Designing a minibinder against a Myxococcia dehydrogenase domain

The binder covers one of the target's helices, where exposed hydrophobic side chains sit beside a lysine, and spreads onto nearby loops and charged residues. The target is a glutamate/phenylalanine/leucine/valine/L-tryptophan dehydrogenase dimerisation domain-containing protein from Myxococcia, and the sequence used may be just one domain of it. Every structure and outcome here is a model's prediction, untested by experiment.

Target sequence: MFERMREHRVERAVLWRDQASGLEAILVIDDVTLGPAAGGVRTRAYPSVDAALADAARLAQAMTIKCALGGVDAGGGKCVVIDRPGLDRARAFAVLGERIAELGGLFRTAGDLGTTAADLAAMASRCRWVHAR

Starting binder, 72 residues: DERRELILELRRFRDENAGNLSFFTFEVELDDEPVSFFAIEDINDDGNFFFALFDSDTDEEELLRAYREMAQ

Predicted starting complex, target first:
Amino acid sequence: MFERMREHRVERAVLWRDQASGLEAILVIDDVTLGPAAGGVRTRAYPSVDAALADAARLAQAMTIKCALGGVDAGGGKCVVIDRPGLDRARAFAVLGERIAELGGLFRTAGDLGTTAADLAAMASRCRWVHAR
Amino acid sequence: DERRELILELRRFRDENAGNLSFFTFEVELDDEPVSFFAIEDINDDGNFFFALFDSDTDEEELLRAYREMAQ
């Protein structure tokens, strides 16, 4: 794990797994200099956990730059959900919303590629830091 | 550290150039899927399209390259 974090320049990651829903998620927090981390939730089939971590890391790092240049008082973060057979999306995204809420506002999120309006609504039902459009 | 200093530098650049450049994000929904863009636009040059336009897959190095080109 720590070798992979070094390779992808990751200093903070949160791993979530929920047996009942099949949720497997990685949150990377790149930076919080300008405020709590902000970024989307991307849902994808990944060939490996390392690929999922790499994608979360690069997307979180880009969000840091975009917020700094865009005048948004937020750092960069990104969550990836591993899409795989047996994933119960309705339950998984409700659980993910709860897990993000437990971070107490450290991460603020919205949709990204592969995450549907229904997924966001499930998260928002459990977390005040989800922007469901 | 070096990353914090870079982030503050980028914010300073944005604030110093808010009269000439517009830095914004917008979202387009395509087939029930949100697609985000980050744009830099020259406010003072009517009729031009985006000075720089990036999608959700654009990485940090590409963003920094565009910043460095603009900041000279």

All mutations are in the binder. Each design is made from, and compared with, the best one so far, called the reference.

Is the p.Leu8Ala and p.Phe38Leu design predicted to strengthen or weaken binding? To weaken it greatly, with no reliable binding arrangement found. In the reference, Leu8 in the first helix rests on target Thr33, and Phe38 in the second strand lies against target Lys66 and Leu69. Both replacements are smaller, so lost hydrophobic coverage is a plausible cause.

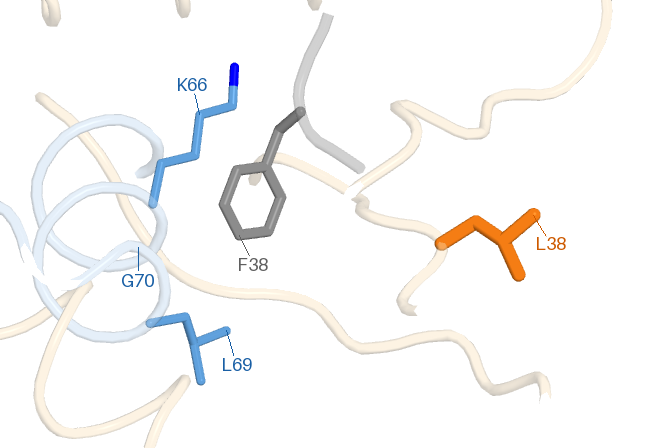
The mutation p.Phe38Leu, overlaid on the reference pose near target Lys66, Leu69 and Gly70, with the old side chain gray, the new one orange and target residues blue. The close-ups each come from a single predicted structure, whose polar contacts are dashed; the text follows the consensus of the predictions, so the two can differ.

Do p.Glu33Ala and p.Phe38Ile weaken predicted binding? Yes, severely, and the model cannot place the binder with confidence. Glu33, in the second strand, ordinarily lies on target Leu113 and hydrogen bonds to the backbone of target Gly114. Alanine cannot make that side-chain bond, and isoleucine lacks the broad face of Phe38. Either change could be responsible.

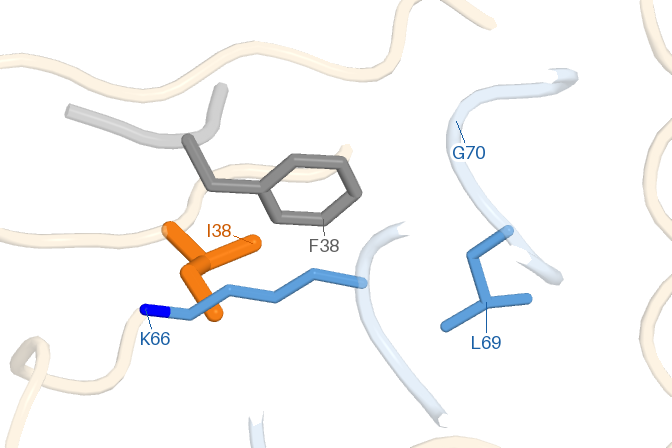
The mutation p.Phe38Ile beside target Lys66, Leu69 and Gly70.

Do p.Glu27Arg and p.Phe38Lys cost us anything in predicted binding? Yes, a great deal, and no dependable pose remains. Glu27, in the first strand, only grazes target Arg133, while Phe38 sits on target Lys66. Each mutation would bring a positive charge near another, which may be unfavorable.

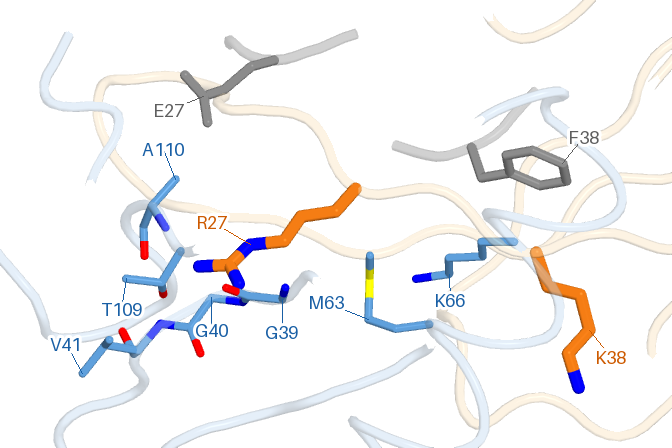
The mutations p.Phe38Lys and p.Glu27Arg, overlaid on the reference pose, with target residues including Val41, Met63 and Lys66.

Do p.Phe23Ala and p.Phe38Met impair modelled binding? Yes, it is impaired, and the binder shifts. Phe23, in the first strand, shares target Leu69 with Phe38. Ala23 makes no consistent contact and Met38 only brushes target Lys66 and Gly70, although binder Arg14 now reaches that glycine. Stripping both rings from around the target leucine probably explains the loss.

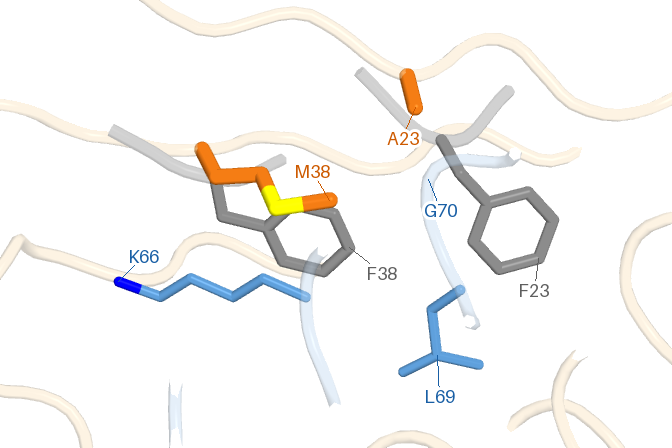
The mutations p.Phe38Met and p.Phe23Ala near target Lys66, Leu69 and Gly70.

Are p.Ile7Val and p.Leu63Tyr expected to strengthen the binder's hold? No, it is predicted to become far weaker, with no credible pose. Ile7, in the first helix, nestles among target Asp31, Thr33, Leu34 and Thr64. Leu63, in the second helix, meets target Ala62, Ile65 and Lys66. Valine may underfill the first site, or tyrosine may crowd the second.

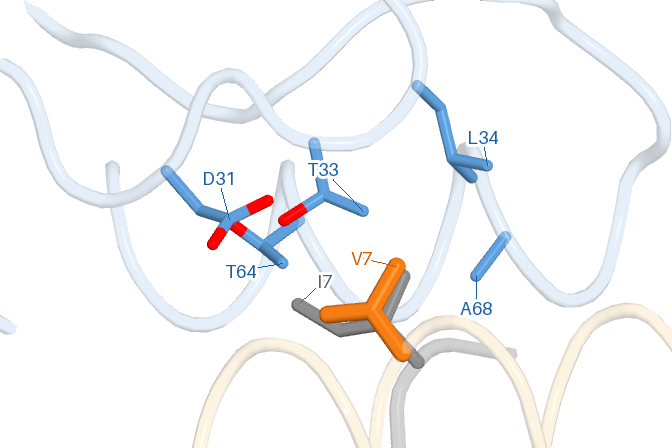
The mutation p.Ile7Val among target Asp31, Thr33, Leu34, Thr64 and Ala68.

Is the p.Leu8Tyr and p.Glu33Phe design predicted to strengthen or weaken binding? Neither; it stays about the same, and the reference is kept. Tyr8 retains the contact with target Thr33 and extends to target Leu34. Phe33 rests on target Gly114 but gives up the hydrogen bond and the contact with target Leu113. Both positions seem to have room for a ring, though a gain could be masking a loss.

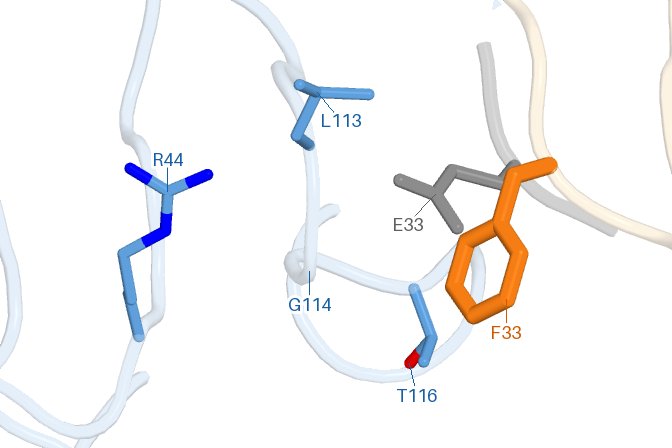
The mutation p.Glu33Phe near target Arg44, Leu113, Gly114 and Thr116.

Do p.Glu27Asp and p.Val35Ala weaken predicted binding? No, it looks essentially unaffected, and neither mutation is adopted. Glu27 and the second strand's Val35 only skim target Arg133 and Leu113, respectively, and their shorter replacements make no lasting contact. Such marginal contacts apparently contribute little in this reference.

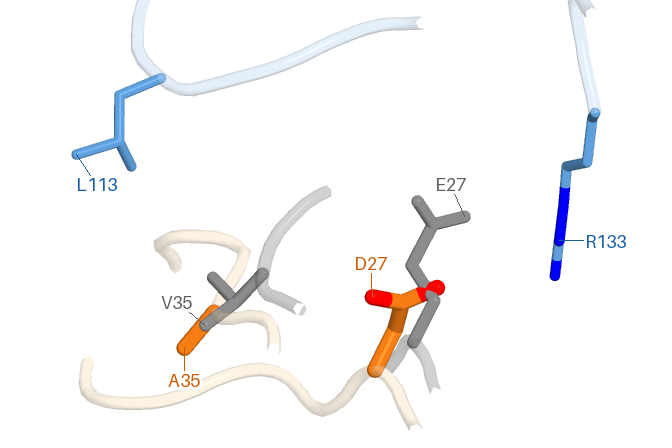
The mutations p.Glu27Asp and p.Val35Ala with target Leu113 and Arg133.

Do p.Leu8Ala and p.Leu10Phe cost us anything in predicted binding? Yes, the loss is large, and the binder's placement becomes uncertain. Leu10, in the first helix, fits against target Ile65, Ala68 and Leu69, where a rigid ring may be too bulky. However, Ala8 also trims the side chain on target Thr33 and featured in an earlier heavy loss, so the ring cannot be singled out.

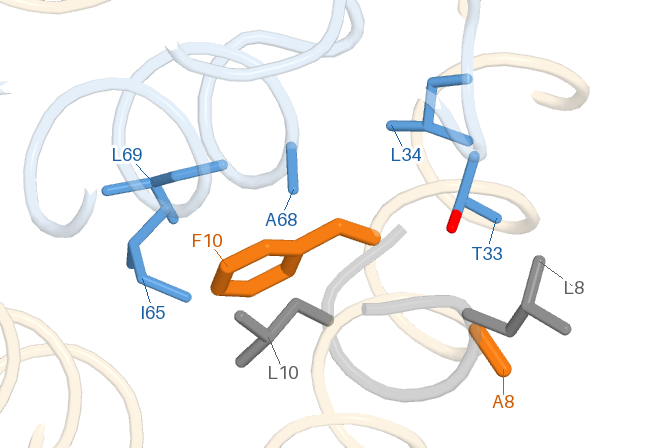
The mutations p.Leu10Phe and p.Leu8Ala near target Thr33, Leu34, Ile65, Ala68 and Leu69.

Do p.Leu10Ile and p.Phe24Arg impair modelled binding? No, it is left roughly intact, and the reference stands. Ile10 covers the same target residues as leucine, consistent with their similar size, and position 24 in the first strand has no regular contact either way. Binder Arg14 gains target Gly70, while binder Arg11 loses its hydrogen bonds to the backbone of target Cys67, Ala68 and Val72. The contacts do not explain why that loss costs so little.

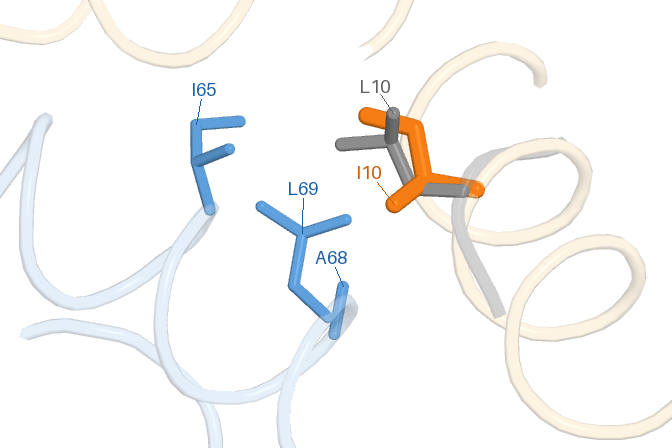
The mutation p.Leu10Ile against target Ile65, Ala68 and Leu69.

Are p.Ile7Asn and p.Glu33Ser expected to strengthen the binder's hold? No, predicted binding falls sharply and no trustworthy pose emerges. Asparagine puts a polar amide where Ile7 fits against target Leu34 and Thr64, and burying an amide without bonding partners is generally costly. Serine shortens the side chain that reaches target Gly114. This design alone cannot separate the effects.

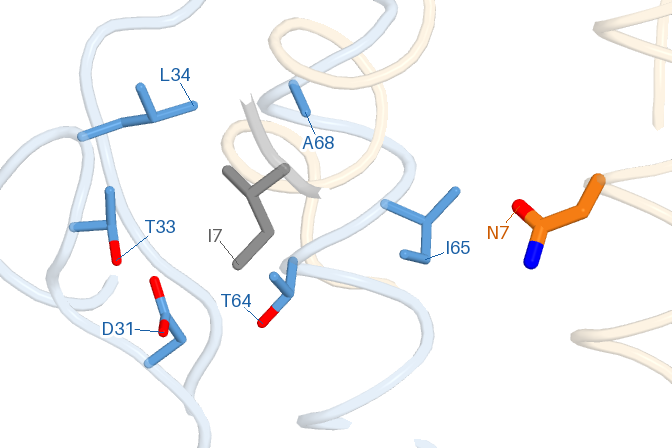
The mutation p.Ile7Asn, overlaid on the reference pose, with target residues including Asp31, Thr33, Leu34 and Thr64.

Is the p.Arg3Gln and p.Asp57Asn design predicted to strengthen or weaken binding? To weaken it markedly, leaving the pose unresolved. Arg3, in the first helix, forms a salt bridge with target Asp30, and the loop residue Asp57 pairs with target Arg42 and Arg58. Neutral amides cannot form salt bridges. That loss probably outweighs any relief of the repulsion between binder Arg3 and target Arg9.

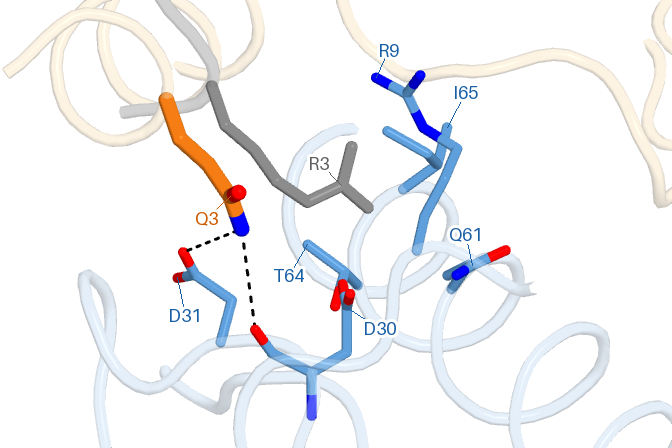
The mutation p.Arg3Gln with target residues including Arg9, Asp30, Asp31 and Gln61.

Do p.Glu33Lys and p.Leu63Tyr weaken predicted binding? Yes, greatly, and the model settles on no convincing complex. Lysine reverses the charge beside target Leu113 and Gly114, while tyrosine adds bulk against target Ala62, Ile65 and Lys66. Both designs carrying Tyr63 fare badly, which suggests crowding, although each has another mutation.

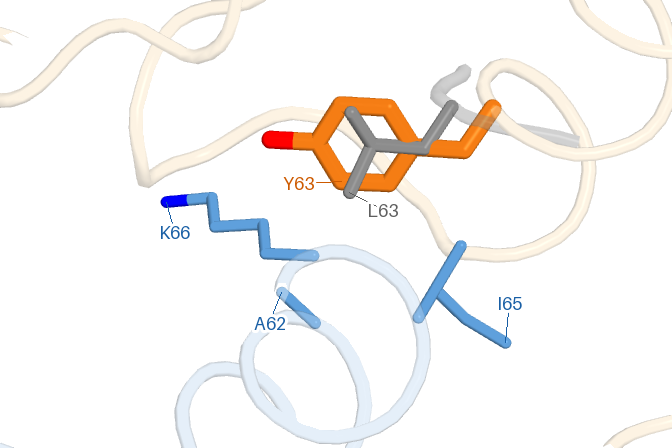
The mutation p.Leu63Tyr beside target Ala62, Ile65 and Lys66.

Do p.Arg11Leu and p.Leu64Ile cost us anything in predicted binding? Yes, a lot, with no reliable pose left. Arg11, in the first helix, lies on target Leu34 and Gly71, hydrogen bonds to the backbone where the target helix ends, and forms a salt bridge with target Asp73. Leucine offers none of that polar chemistry. This seems a likelier cause than reshaping the second helix's Leu64, which rests on target Ile65.

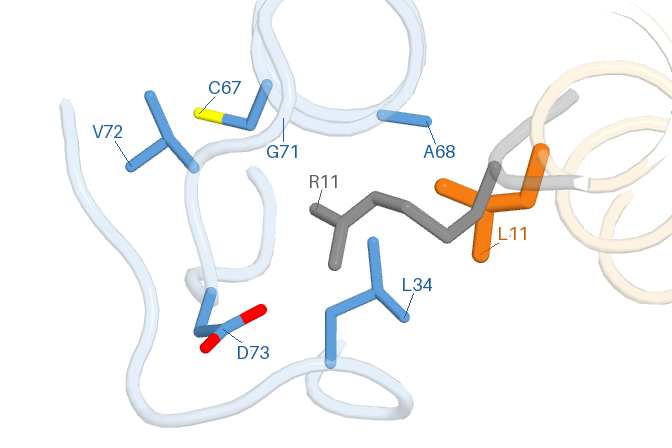
The mutation p.Arg11Leu near target Leu34, Cys67, Ala68, Gly71, Val72 and Asp73.

Do p.Arg4Pro and p.Leu8Phe impair modelled binding? Yes, badly, and the binder cannot be positioned with confidence. Arg4 and Leu8 both contact target Thr33 from the first helix. Since tyrosine was tolerated at position 8, suspicion falls more on proline, which lacks a backbone amide hydrogen and can distort a helix.

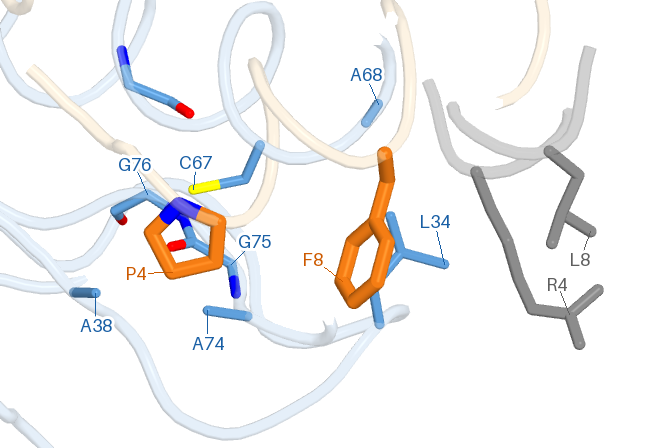
The mutations p.Leu8Phe and p.Arg4Pro, overlaid on the reference pose, with target residues including Leu34, Met63, Cys67 and Ala68.

Are p.Phe13Lys and p.Phe23Asn expected to strengthen the binder's hold? No, it is predicted to be much weaker, without a well-defined pose. Phe23 sits on target Leu69, and Phe13, in the first helix, just reaches it. Polar replacements are poor partners for leucine, and removing the rings might also loosen the binder's own fold.

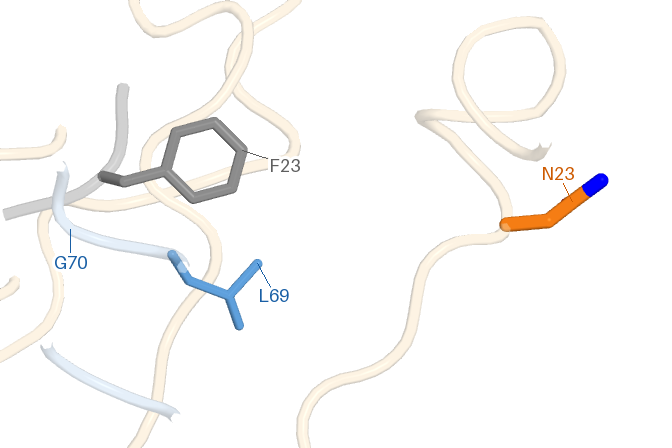
The mutation p.Phe23Asn, overlaid on the reference pose near target Leu69 and Gly70.

Is the p.Glu33Ser and p.Asp59Thr design predicted to strengthen or weaken binding? To strengthen it greatly, and this becomes the reference. Ser33 hydrogen bonds to the backbone of target Thr115 as well as Gly114. The loop residue Thr59, like the aspartate before it, only grazes target Ala62. Binder Pro34 gains target Leu120, binder Val35 settles onto target Leu113, and binder Ser56 hydrogen bonds to target Arg42, while binder Leu8 leaves target Thr33.

A short hydroxyl side chain may let the second strand sit closer, though Thr59 could also contribute. The earlier heavy loss with Ser33 now points more toward its companion, Asn7.

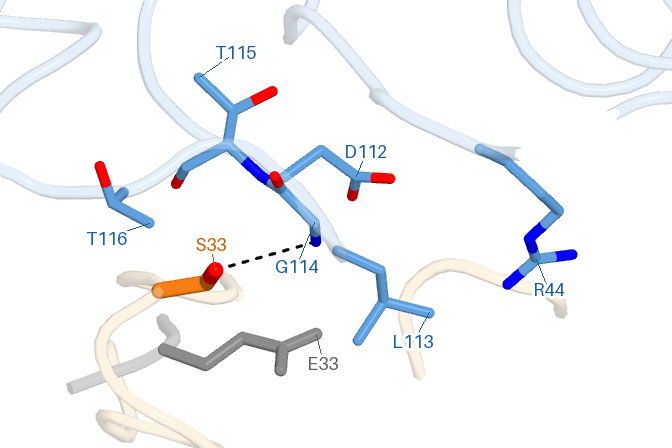
The mutation p.Glu33Ser with target Arg44, Asp112, Leu113, Gly114, Thr115 and Thr116.

Do p.Leu10Ile and p.Ser33Glu weaken predicted binding? Yes, they do, so the reference is unchanged. Ile10 keeps target Ile65, Ala68 and Leu69, but Glu33 bonds only to target Gly114, and binder Pro34 and Val35 lose their new contacts. Added contacts from binder Leu8, Arg11 and Arg14 apparently do not compensate. Because Ile10 was tolerated before and Thr59 is still present, losing serine is the likelier cause.

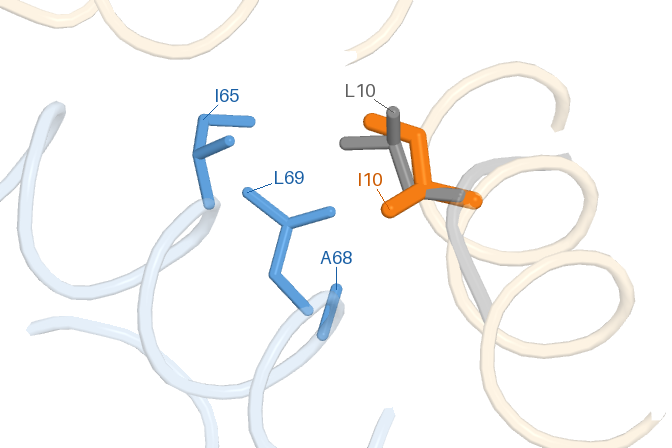
The mutation p.Leu10Ile beside target Ile65, Ala68 and Leu69.

Do p.Arg14Lys and p.Leu63Val cost us anything in predicted binding? No, it improves, and both mutations pass into a new reference. Lys14, in the first helix, lies on target Leu69 and Gly71 as arginine did. Val63 keeps target Ile65 and Lys66 but lets go of target Ala62.

Elsewhere, binder Arg3 gains a hydrogen bond to the backbone of target Gln61, and binder Phe13 and Phe23 settle on target Leu69 and Gly70, respectively. Binder Phe38 leaves those residues, and binder Asp57 loses its backbone bond to target Arg58. Smaller side chains may let the binder reseat, but neither mutation can be credited alone.

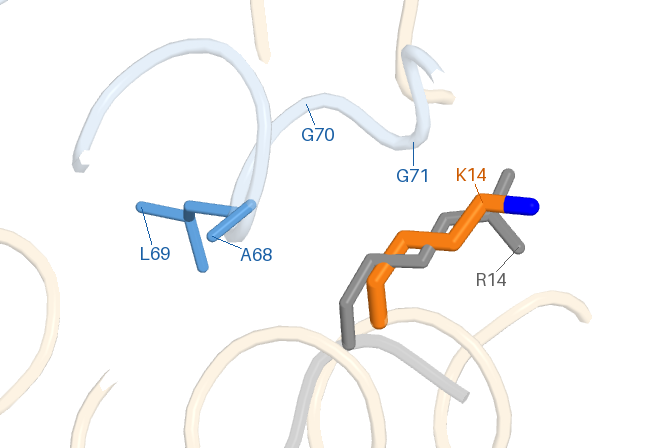
The mutation p.Arg14Lys near target Ala68, Leu69, Gly70 and Gly71.

Do p.Arg11Glu and p.Leu64Ala impair modelled binding? Yes, severely; no dependable pose is found, and the reference stays. Glutamate would face target Asp73 with a like charge and cannot donate the backbone hydrogen bonds that Arg11 supplies. Alanine offers less surface to target Ile65. Positions 11 and 64 have only been changed together, so their shares of the loss are unknown.

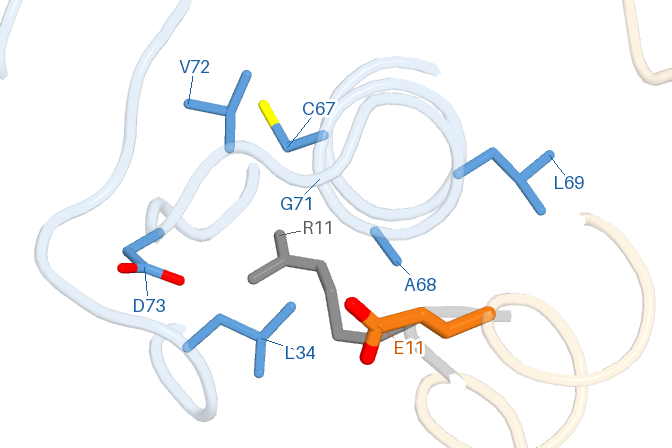
The mutation p.Arg11Glu with target residues including Cys67, Ala68, Gly71, Val72 and Asp73.

The best design overall carries p.Arg14Lys, p.Glu33Ser, p.Asp59Thr and p.Leu63Val. It is predicted to bind far better than the starting binder, with a confidently modelled interface.

Final binder: DERRELILELRRFKDENAGNLSFFTFEVELDDSPVSFFAIEDINDDGNFFFALFDSDTTEEEVLRAYREMAQ

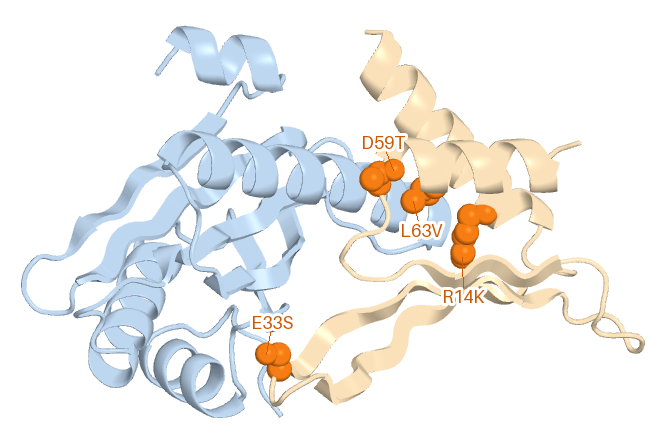
The whole final complex, with the target pale blue, the binder pale orange and side chains that differ from the start as orange spheres.

The predictions favor a hydrophobic cover over the target helix from Met63 to Gly70, especially its Ile65, Lys66 and Leu69. On the binder, that means isoleucine at 7, leucine or isoleucine at 10, and phenylalanine at 13, 23 and 38. Compact aliphatic residues suit 63 and 64, supported by Phe54 and Tyr67 on target Leu69.

Around this patch, the predictions favor matched charges: binder Arg3 with target Asp30, binder Arg11 with target Asp73, binder Asp57 with target Arg42 and Arg58, and binder Glu60 with target Arg9. They also favor a small hydrogen-bonding side chain, serine, at binder position 33, facing the backbone of target Gly114 and Thr115. The lysine at 14 and threonine at 59 belong to the preferred design, though their separate value is unknown.

Every design changes a pair of residues, so the cautions are inferences. The predictions argue against removing the binder's interface phenylalanines, shrinking Ile7 or making it polar, placing large rings at 10 or 63, neutralizing or reversing the paired charges, and putting proline into the first helix.